# Mutating a minibinder against transcription elongation factor 1 homolog

The surface this binder covered on transcription elongation factor 1 homolog consisted of a helix near the target's C-terminus and the loops beside it. Along the helix, acidic side chains lay next to hydrophobic ones, while the loops offered a mix of rings and polar groups. The binder, a 92-residue miniprotein, met this surface with its second and third helices.

Target sequence: MFEMGRRKSKRKPPTKKKLTGDLDSQFTCPFCNHEKSCDVKMERTRNTGIISCTVCLEEFQTPITYLSEAVDVYSDWIDACEAANQ

Starting binder sequence: GPLLSKEEILETYDDIADEALERMKRLGKHVRTMYRFMQKYIAENRAQIERMSAAAAEEFVKSVKATLETFVMVAEVKAARMEAAEELARQQ

Backbone model:
Amino acid sequence: MFEMGRRKSKRKPPTKKKLTGDLDSQFTCPFCNHEKSCDVKMERTRNTGIISCTVCLEEFQTPITYLSEAVDVYSDWIDACEAANQ
Amino acid sequence: GPLLSKEEILETYDDIADEALERMKRLGKHVRTMYRFMQKYIAENRAQIERMSAAAAEEFVKSVKATLETFVMVAEVKAARMEAAEELARQQ
Repeated sequence: MFEMGRRKSKRKPPTKKKLTGDLDSQFTCPFCNHEKSCDVKMERTRNTGIISCTVCLEEFQTPITYLSEAVDVYSDWIDACEAANQ
Repeated sequence: GPLLSKEEILETYDDIADEALERMKRLGKHVRTMYRFMQKYIAENRAQIERMSAAAAEEFVKSVKATLETFVMVAEVKAARMEAAEELARQQ
């Protein structure tokens, strides 16, 4: 018997605001496989995206444009990893 | 309940990996580098599973599944955006 989407009878509201800036996407780290451990910061005034894992501390920076999103930073990270493996 | 055997875990892993690779392959040209990385990632983790106890492997497969879902989700978003941009350009 499976129950999906069920919440406990007591719910607490979110207790903390996110920091200012673009830390609004979390990804699973491809190095340590820890879920939601990679934070992306979009420093648009510096045209720089920064992704880092809070568990294994791997990090990566890449140039971004005004059209870039957090998923593009993650994709660039994976592309760089593949290039280094050549 | 009884734990899966190592053989059953590897069969589950291969099914998960094959589905993820098929989803990635359908996205085509926009994600070829990520596809190649994912193939290597899958192969390396398969070798790791072979070295684990069955109990550890069962938990490890769950972690790998989550990572593969992230790869596919990111690739799907990227491919959709690139296809939309190409379609817009064709409507000159």

All structures and binding outcomes here were predicted by computation, and none was measured in an experiment. Each round mutated the baseline, meaning the best design up to that point, and compared the variant with it.

Round 1. Predicted binding after V74E was worse than that of the baseline. The binder's Val74, on helix 3, had nestled against the target's Phe27, Tyr74 and Ser75. The variant could not be placed reliably, but a likely explanation was the cost of burying a charged carboxylate against aromatic rings.

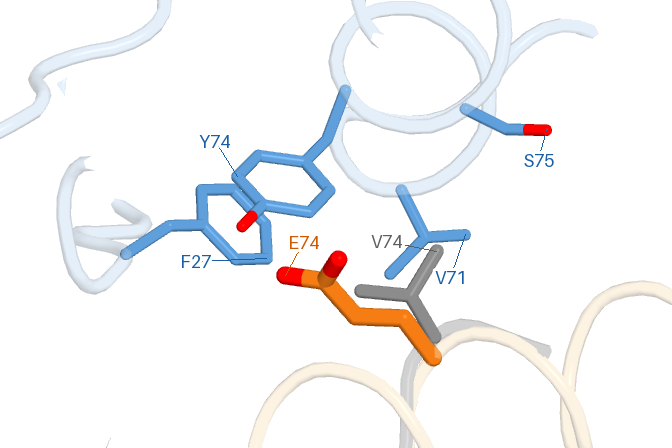
V74E overlaid on the earlier pose, with the old side chain in gray, the new one in orange, and target residues Phe27, Val71, Tyr74 and Ser75 in blue. Each close-up shows one of several predicted models, with close polar atoms joined by dashes; the text goes by what most predictions agree on, which may be fewer bonds.

Round 2. F37N with T67H seemed to diminish modelled affinity. Phe37, on binder helix 2, had rested on the target's Ile78, Cys81 and Glu82, while Thr67, on helix 3, had hydrogen-bonded to target Asn33. No dependable pose emerged. Losing a broad hydrophobic ring or crowding a short polar contact could each have been responsible.

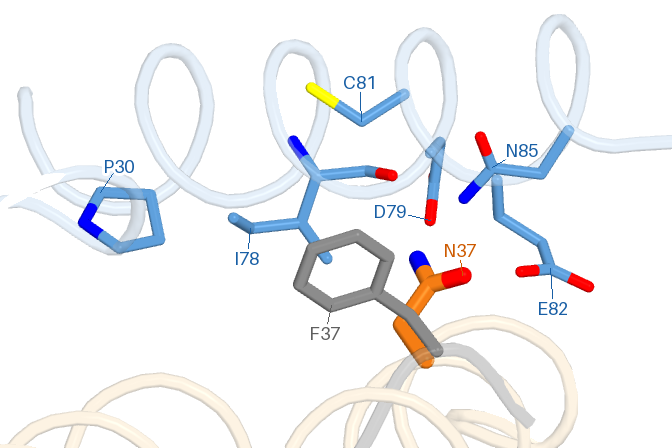
F37N superimposed on the earlier pose, near target Ile78, Cys81 and Glu82.

Round 3. The V74Y variant had lower predicted affinity than the baseline. Tyrosine can pair well with aromatic residues such as the target's Phe27 and Tyr74, but it is much larger than the binder valine it replaced. Its placement was uncertain, so a lack of room was only a plausible reading.

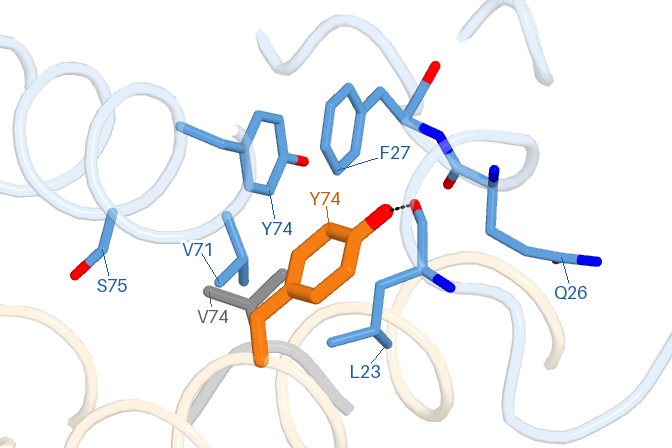
V74Y among target residues including Phe27, Val71, Tyr74 and Ser75.

Round 4. Against the baseline, R81H was computed to bind more weakly. Arg81, on binder helix 3, had formed a salt bridge with target Asp72 and a hydrogen bond to the backbone of target Leu67. Histidine is shorter, more rigid and mostly uncharged, and may have suited those partners poorly, though the variant gave no trustworthy pose to check.

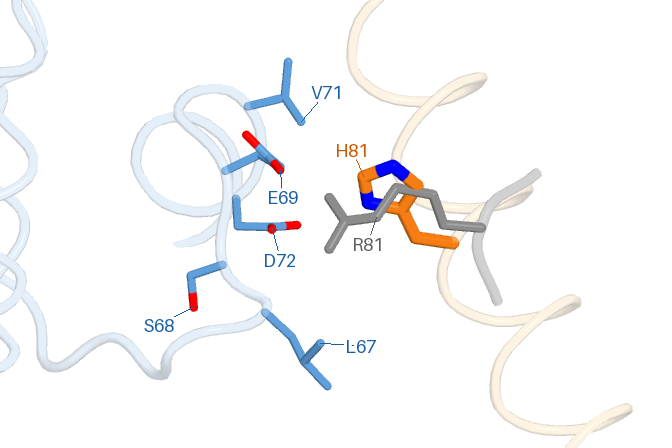
R81H laid onto the earlier pose, near target Leu67, Glu69 and Asp72.

Round 5. After F37P and Y41L, binding was expected to be worse than the baseline's. These helix 2 mutations removed both the ring that had covered target Ile78 and the hydroxyl that had bonded to target Asn33. Proline also tends to disrupt helices. With the new arrangement unresolved, the loss could not be assigned to either mutation.

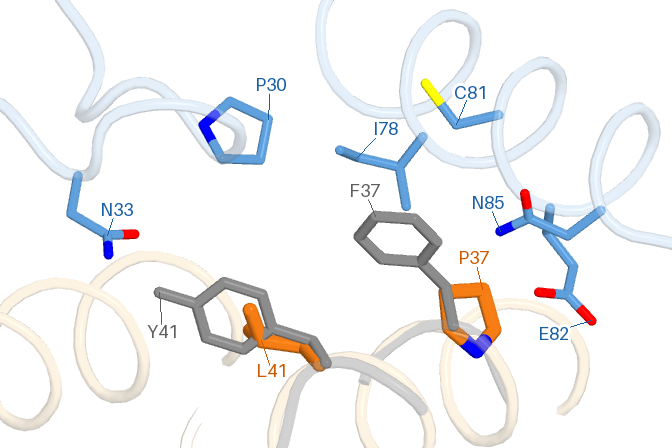
F37P and Y41L overlaid on the earlier pose, with target Pro30, Asn33, Ile78 and Glu82.

Round 6. R36E with F60I appeared to reduce predicted affinity. Arg36, on binder helix 2, had made a salt bridge with target Glu82, whereas Phe60, on helix 3, had only grazed target Asn33. Repulsion between two glutamates was the natural suspect, but the mutations came together and the variant's contacts remained uncertain.

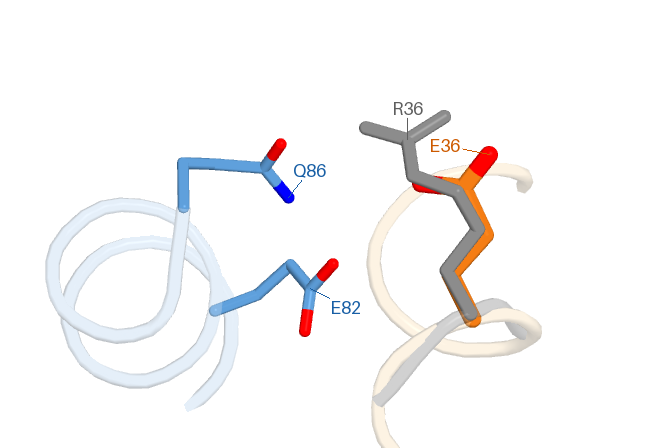
R36E set onto the earlier pose, beside target Glu82 and Gln86.

Round 7. Computed affinity for the target was lower with Y41S. The binder's Tyr41 had reached across to hydrogen-bond with Asn33 in a target loop. Serine keeps a hydroxyl but holds it much closer to the backbone, so it probably fell short, although no reliable structure confirmed this.

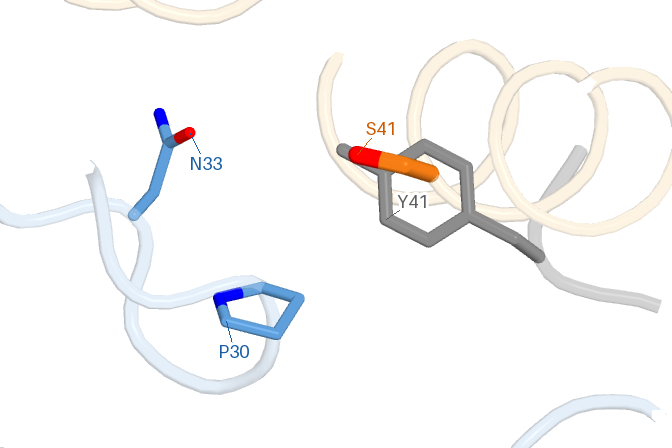
Y41S with target Pro30 and Asn33.

Round 8. M34E came out weaker than the baseline in the predictions. Met34, on binder helix 2, had lain against the target's Ser75 and Ile78. The variant had no well-defined pose, but glutamate presumably gave up a hydrophobic contact while bringing negative charge toward an already acidic helix.

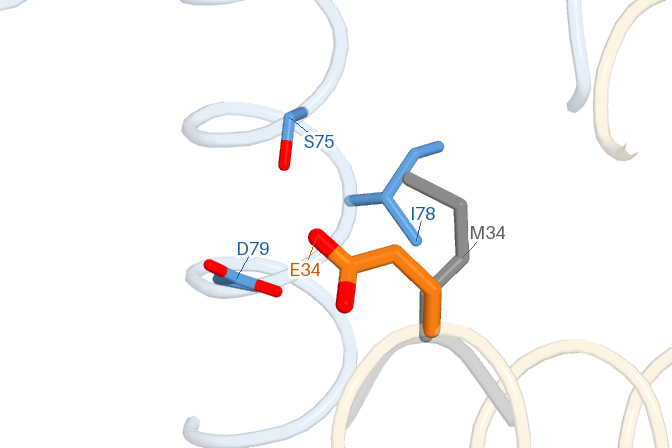
M34E superimposed on the earlier pose, near target Ser75, Ile78 and Asp79.

Round 9. Modelled binding after V74N was poorer than the baseline's. Asparagine is fairly close to valine in size, but its amide needs hydrogen bonds that the rings of target Phe27 and Tyr74 would do little to supply. Its contacts could not be established. Together, the substitutions at binder position 74 suggested a need for something both compact and nonpolar.

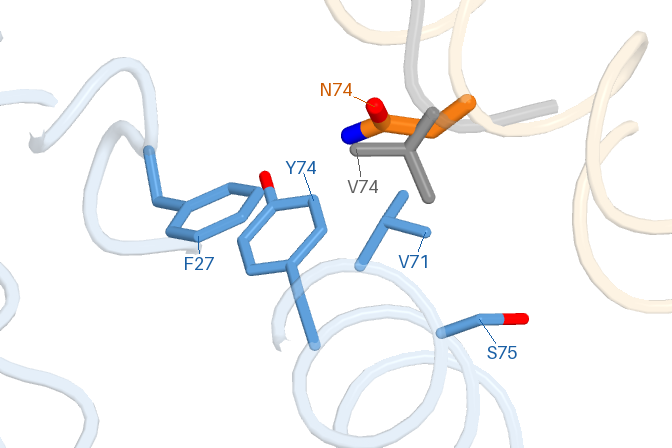
V74N with target Phe27, Val71, Tyr74 and Ser75.

Round 10. F37H with R81N seemed to leave predicted affinity intact. The binder's His37 kept contact with target Ile78 and Glu82, traded Cys81 for Pro30, and added a hydrogen bond to Glu82. Binder Asn81 hydrogen-bonded to target Asp72, replacing arginine's salt bridge and backbone bond. The pose also shifted: binder Ser63 and Thr67 gained hydrogen bonds to target Glu35 and Thr28, respectively, while binder Tyr41 lost its bond to target Asn33. Gains and losses may have cancelled, and the starting design remained the baseline.

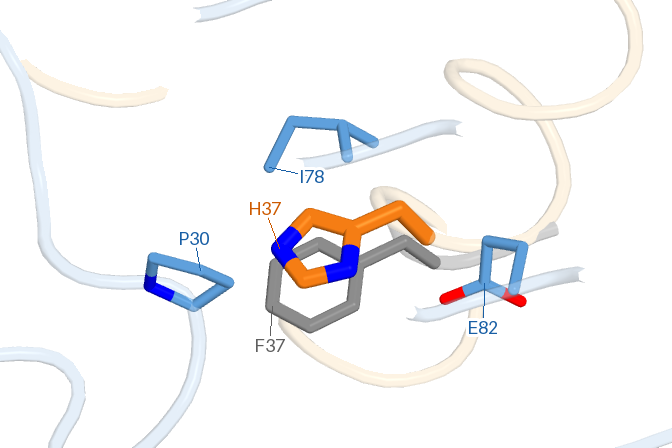
F37H with target Pro30, Ile78 and Glu82, the old binder laid onto the new pose.

Round 11. The K40R variant showed higher predicted affinity and became the baseline. Lys40, on binder helix 2, had leaned on target Glu82 and formed a salt bridge with it. Arginine kept the bridge and also reached target Asn85, plausibly because its longer side chain and broad tip could span both. Nearby, binder Arg36 exchanged its own salt bridge with Glu82 for a packing contact.

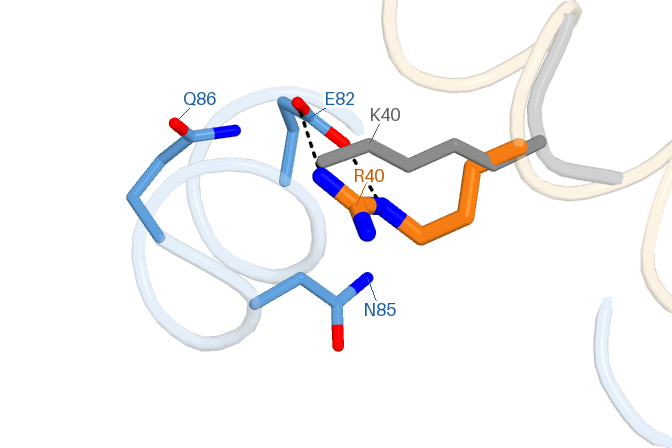
K40R beside target Glu82, Asn85 and Gln86.

Round 12. Compared with the baseline, Y41H with F71L was predicted to bind far more strongly. The binder's His41 preserved the hydrogen bond to target Asn33 and added one to the backbone of target Pro30. On helix 3, Leu71 stayed against the target's Tyr74 and Ile78 but gave up phenylalanine's contact with Pro30. Elsewhere, binder Arg36 regained its salt bridge, binder Ser63 met target Asn33, and binder Arg81 lost its packing against target Glu69. The smaller side chains may have fitted the loop more closely, but neither was tested alone. Both were carried forward with K40R.

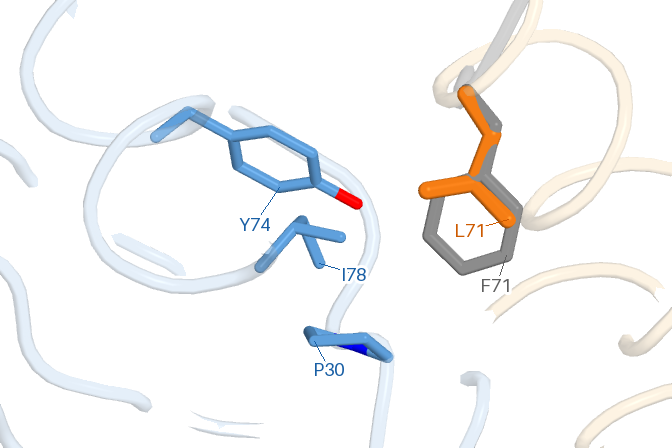
F71L with target Pro30, Tyr74 and Ile78.

Round 13. Computed binding after R40T and A66Y was worse than that of the baseline. The binder's Thr40 scarcely reached target Glu82 and Asn85, and arginine's salt bridge was gone. On helix 3, Tyr66 retained alanine's contact with target Glu35 and extended to target Thr28. The lost reach at position 40 was one possible cause, and the added bulk at position 66 another.

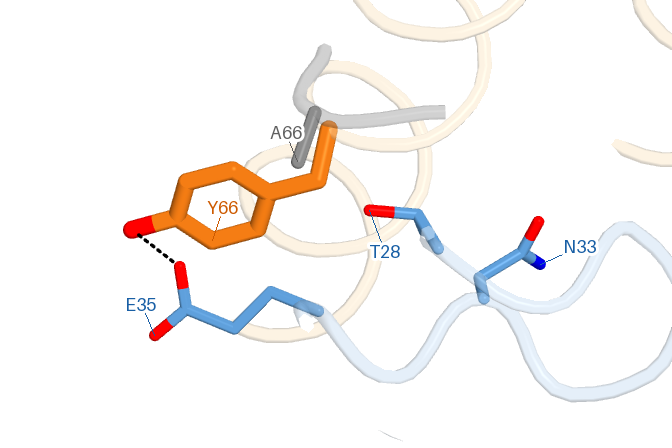
A66Y near target Thr28, Asn33 and Glu35.

Round 14. A66T alone appeared to lower modelled affinity. Like tyrosine, the binder's Thr66 touched target Thr28 as well as Glu35, so the contacts did not explain the decline. Alanine may simply have fitted this spot better, and it also favors a helical backbone more than threonine does.

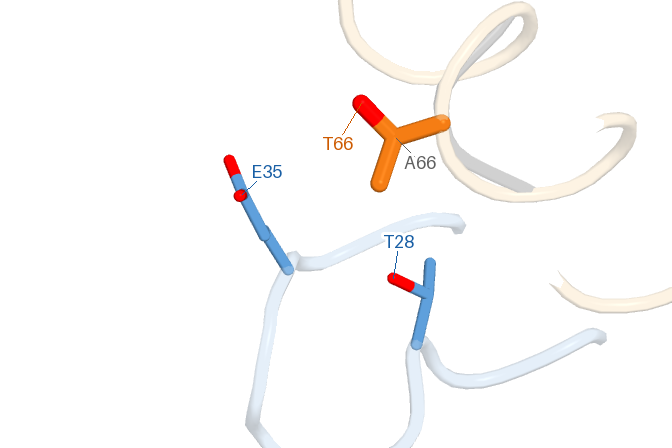
A66T with target Thr28 and Glu35.

Round 15. The R40H variant had predicted affinity similar to the baseline's. The binder's His40 hydrogen-bonded to target Glu82 and Asn85 and still rested against Asn85, while binder Leu71 lost contact with target Tyr74. Engaging both polar partners apparently mattered more than having a salt bridge. Arg40 stayed in the baseline.

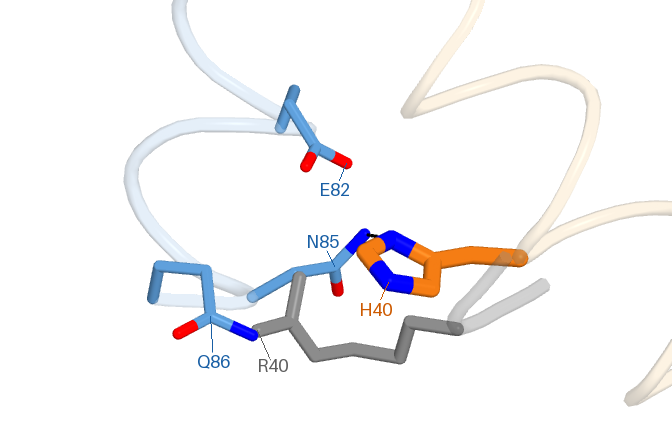
R40H beside target Glu82, Asn85 and Gln86.

Round 16. Relative to the baseline, R81K gave stronger predicted binding. By this stage the binder's Arg81 was paired with target Asp72, and lysine formed salt bridges with both that residue and target Glu69. Its compact charged tip on a flexible chain may have sat more easily between the carboxylates. Binder Lys78 lost a hydrogen bond to target Ser75, but R81K was kept.

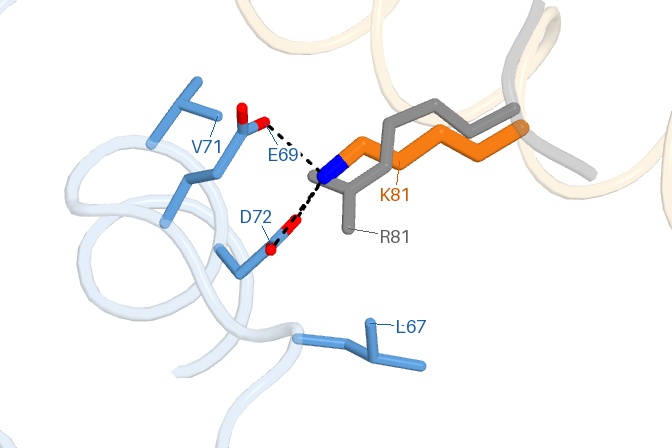
R81K with target Leu67, Glu69, Val71 and Asp72.

Round 17. Expected binding after F60Y was on par with the baseline's. Either ring at binder position 60 only brushed target Asn33, so the added hydroxyl seemed to have little to do. Binder Thr70 picked up a contact with target Thr28, but the mutation was not carried forward.

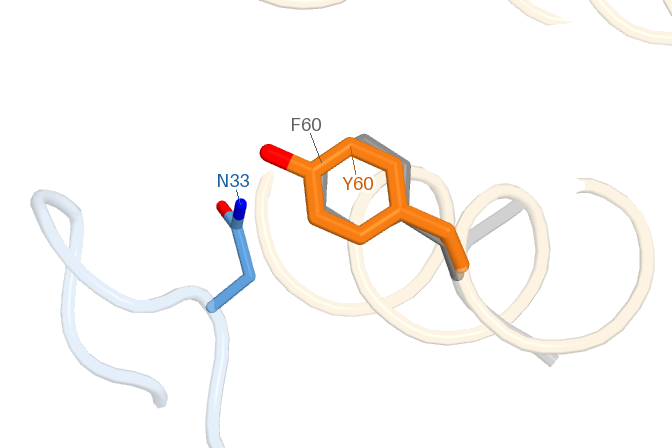
F60Y near target Asn33.

Round 18. S63A seemed to preserve computed affinity. On binder helix 3, alanine sat against target Asn33 just as serine had, suggesting that the hydroxyl contributed little in this pose. The baseline kept Ser63.

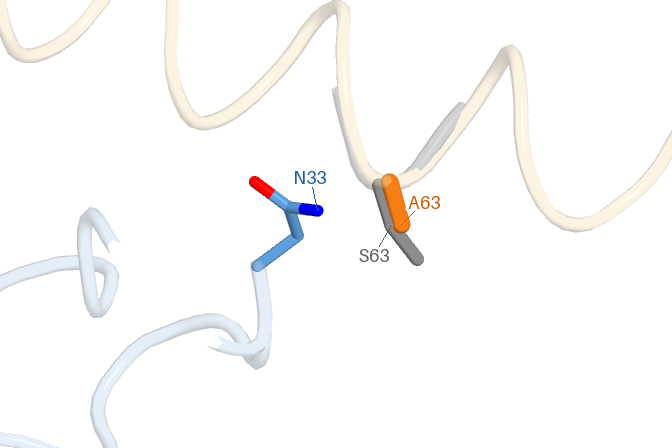
S63A beside target Asn33.

The best design overall was the one from round 16, carrying K40R, Y41H, F71L and R81K. Its predicted binding was far better than that of the starting design, and its interface was modelled with confidence.

Final binder sequence: GPLLSKEEILETYDDIADEALERMKRLGKHVRTMYRFMQRHIAENRAQIERMSAAAAEEFVKSVKATLETLVMVAEVKAAKMEAAEELARQQ

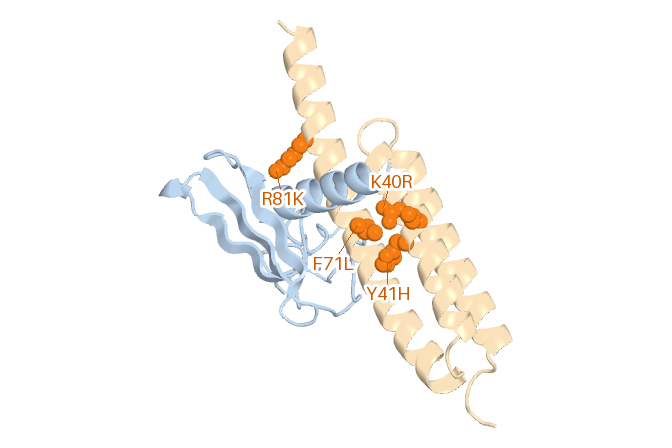
The whole final complex, with the target in pale blue, the binder in pale orange, and the side chains that differ from the start as orange spheres.

For this target, the predictions favored a hydrophobic center laid along the target helix. The binder's Met34, Phe37 and Leu71 gathered around target Ile78, while binder Val74 covered the target's Val71, Tyr74 and Ser75. Binder position 74 did best with a small nonpolar side chain, since charged, polar and bulky replacements all ranked lower. Position 37 seemed to suit a flat ring, although it was only ever mutated alongside another residue.

Around that center, the predictions favored polar groups matched in reach to their partners. On the loop side, binder His41 and Thr67 hydrogen-bonded to target Asn33 and the nearby backbone, and the largest predicted gain came from His41 and Leu71 together. Positive side chains met the target's acids: binder Arg36 and Arg40 at Glu82, Lys78 at Asp79, and Lys81 at Glu69 and Asp72. Histidine served about as well as arginine at binder position 40, and positions 60 and 63 tolerated conservative changes. The predictions argued against placing glutamate opposite the target helix, enlarging binder Ala66, shortening position 41 to serine, or putting histidine at position 81.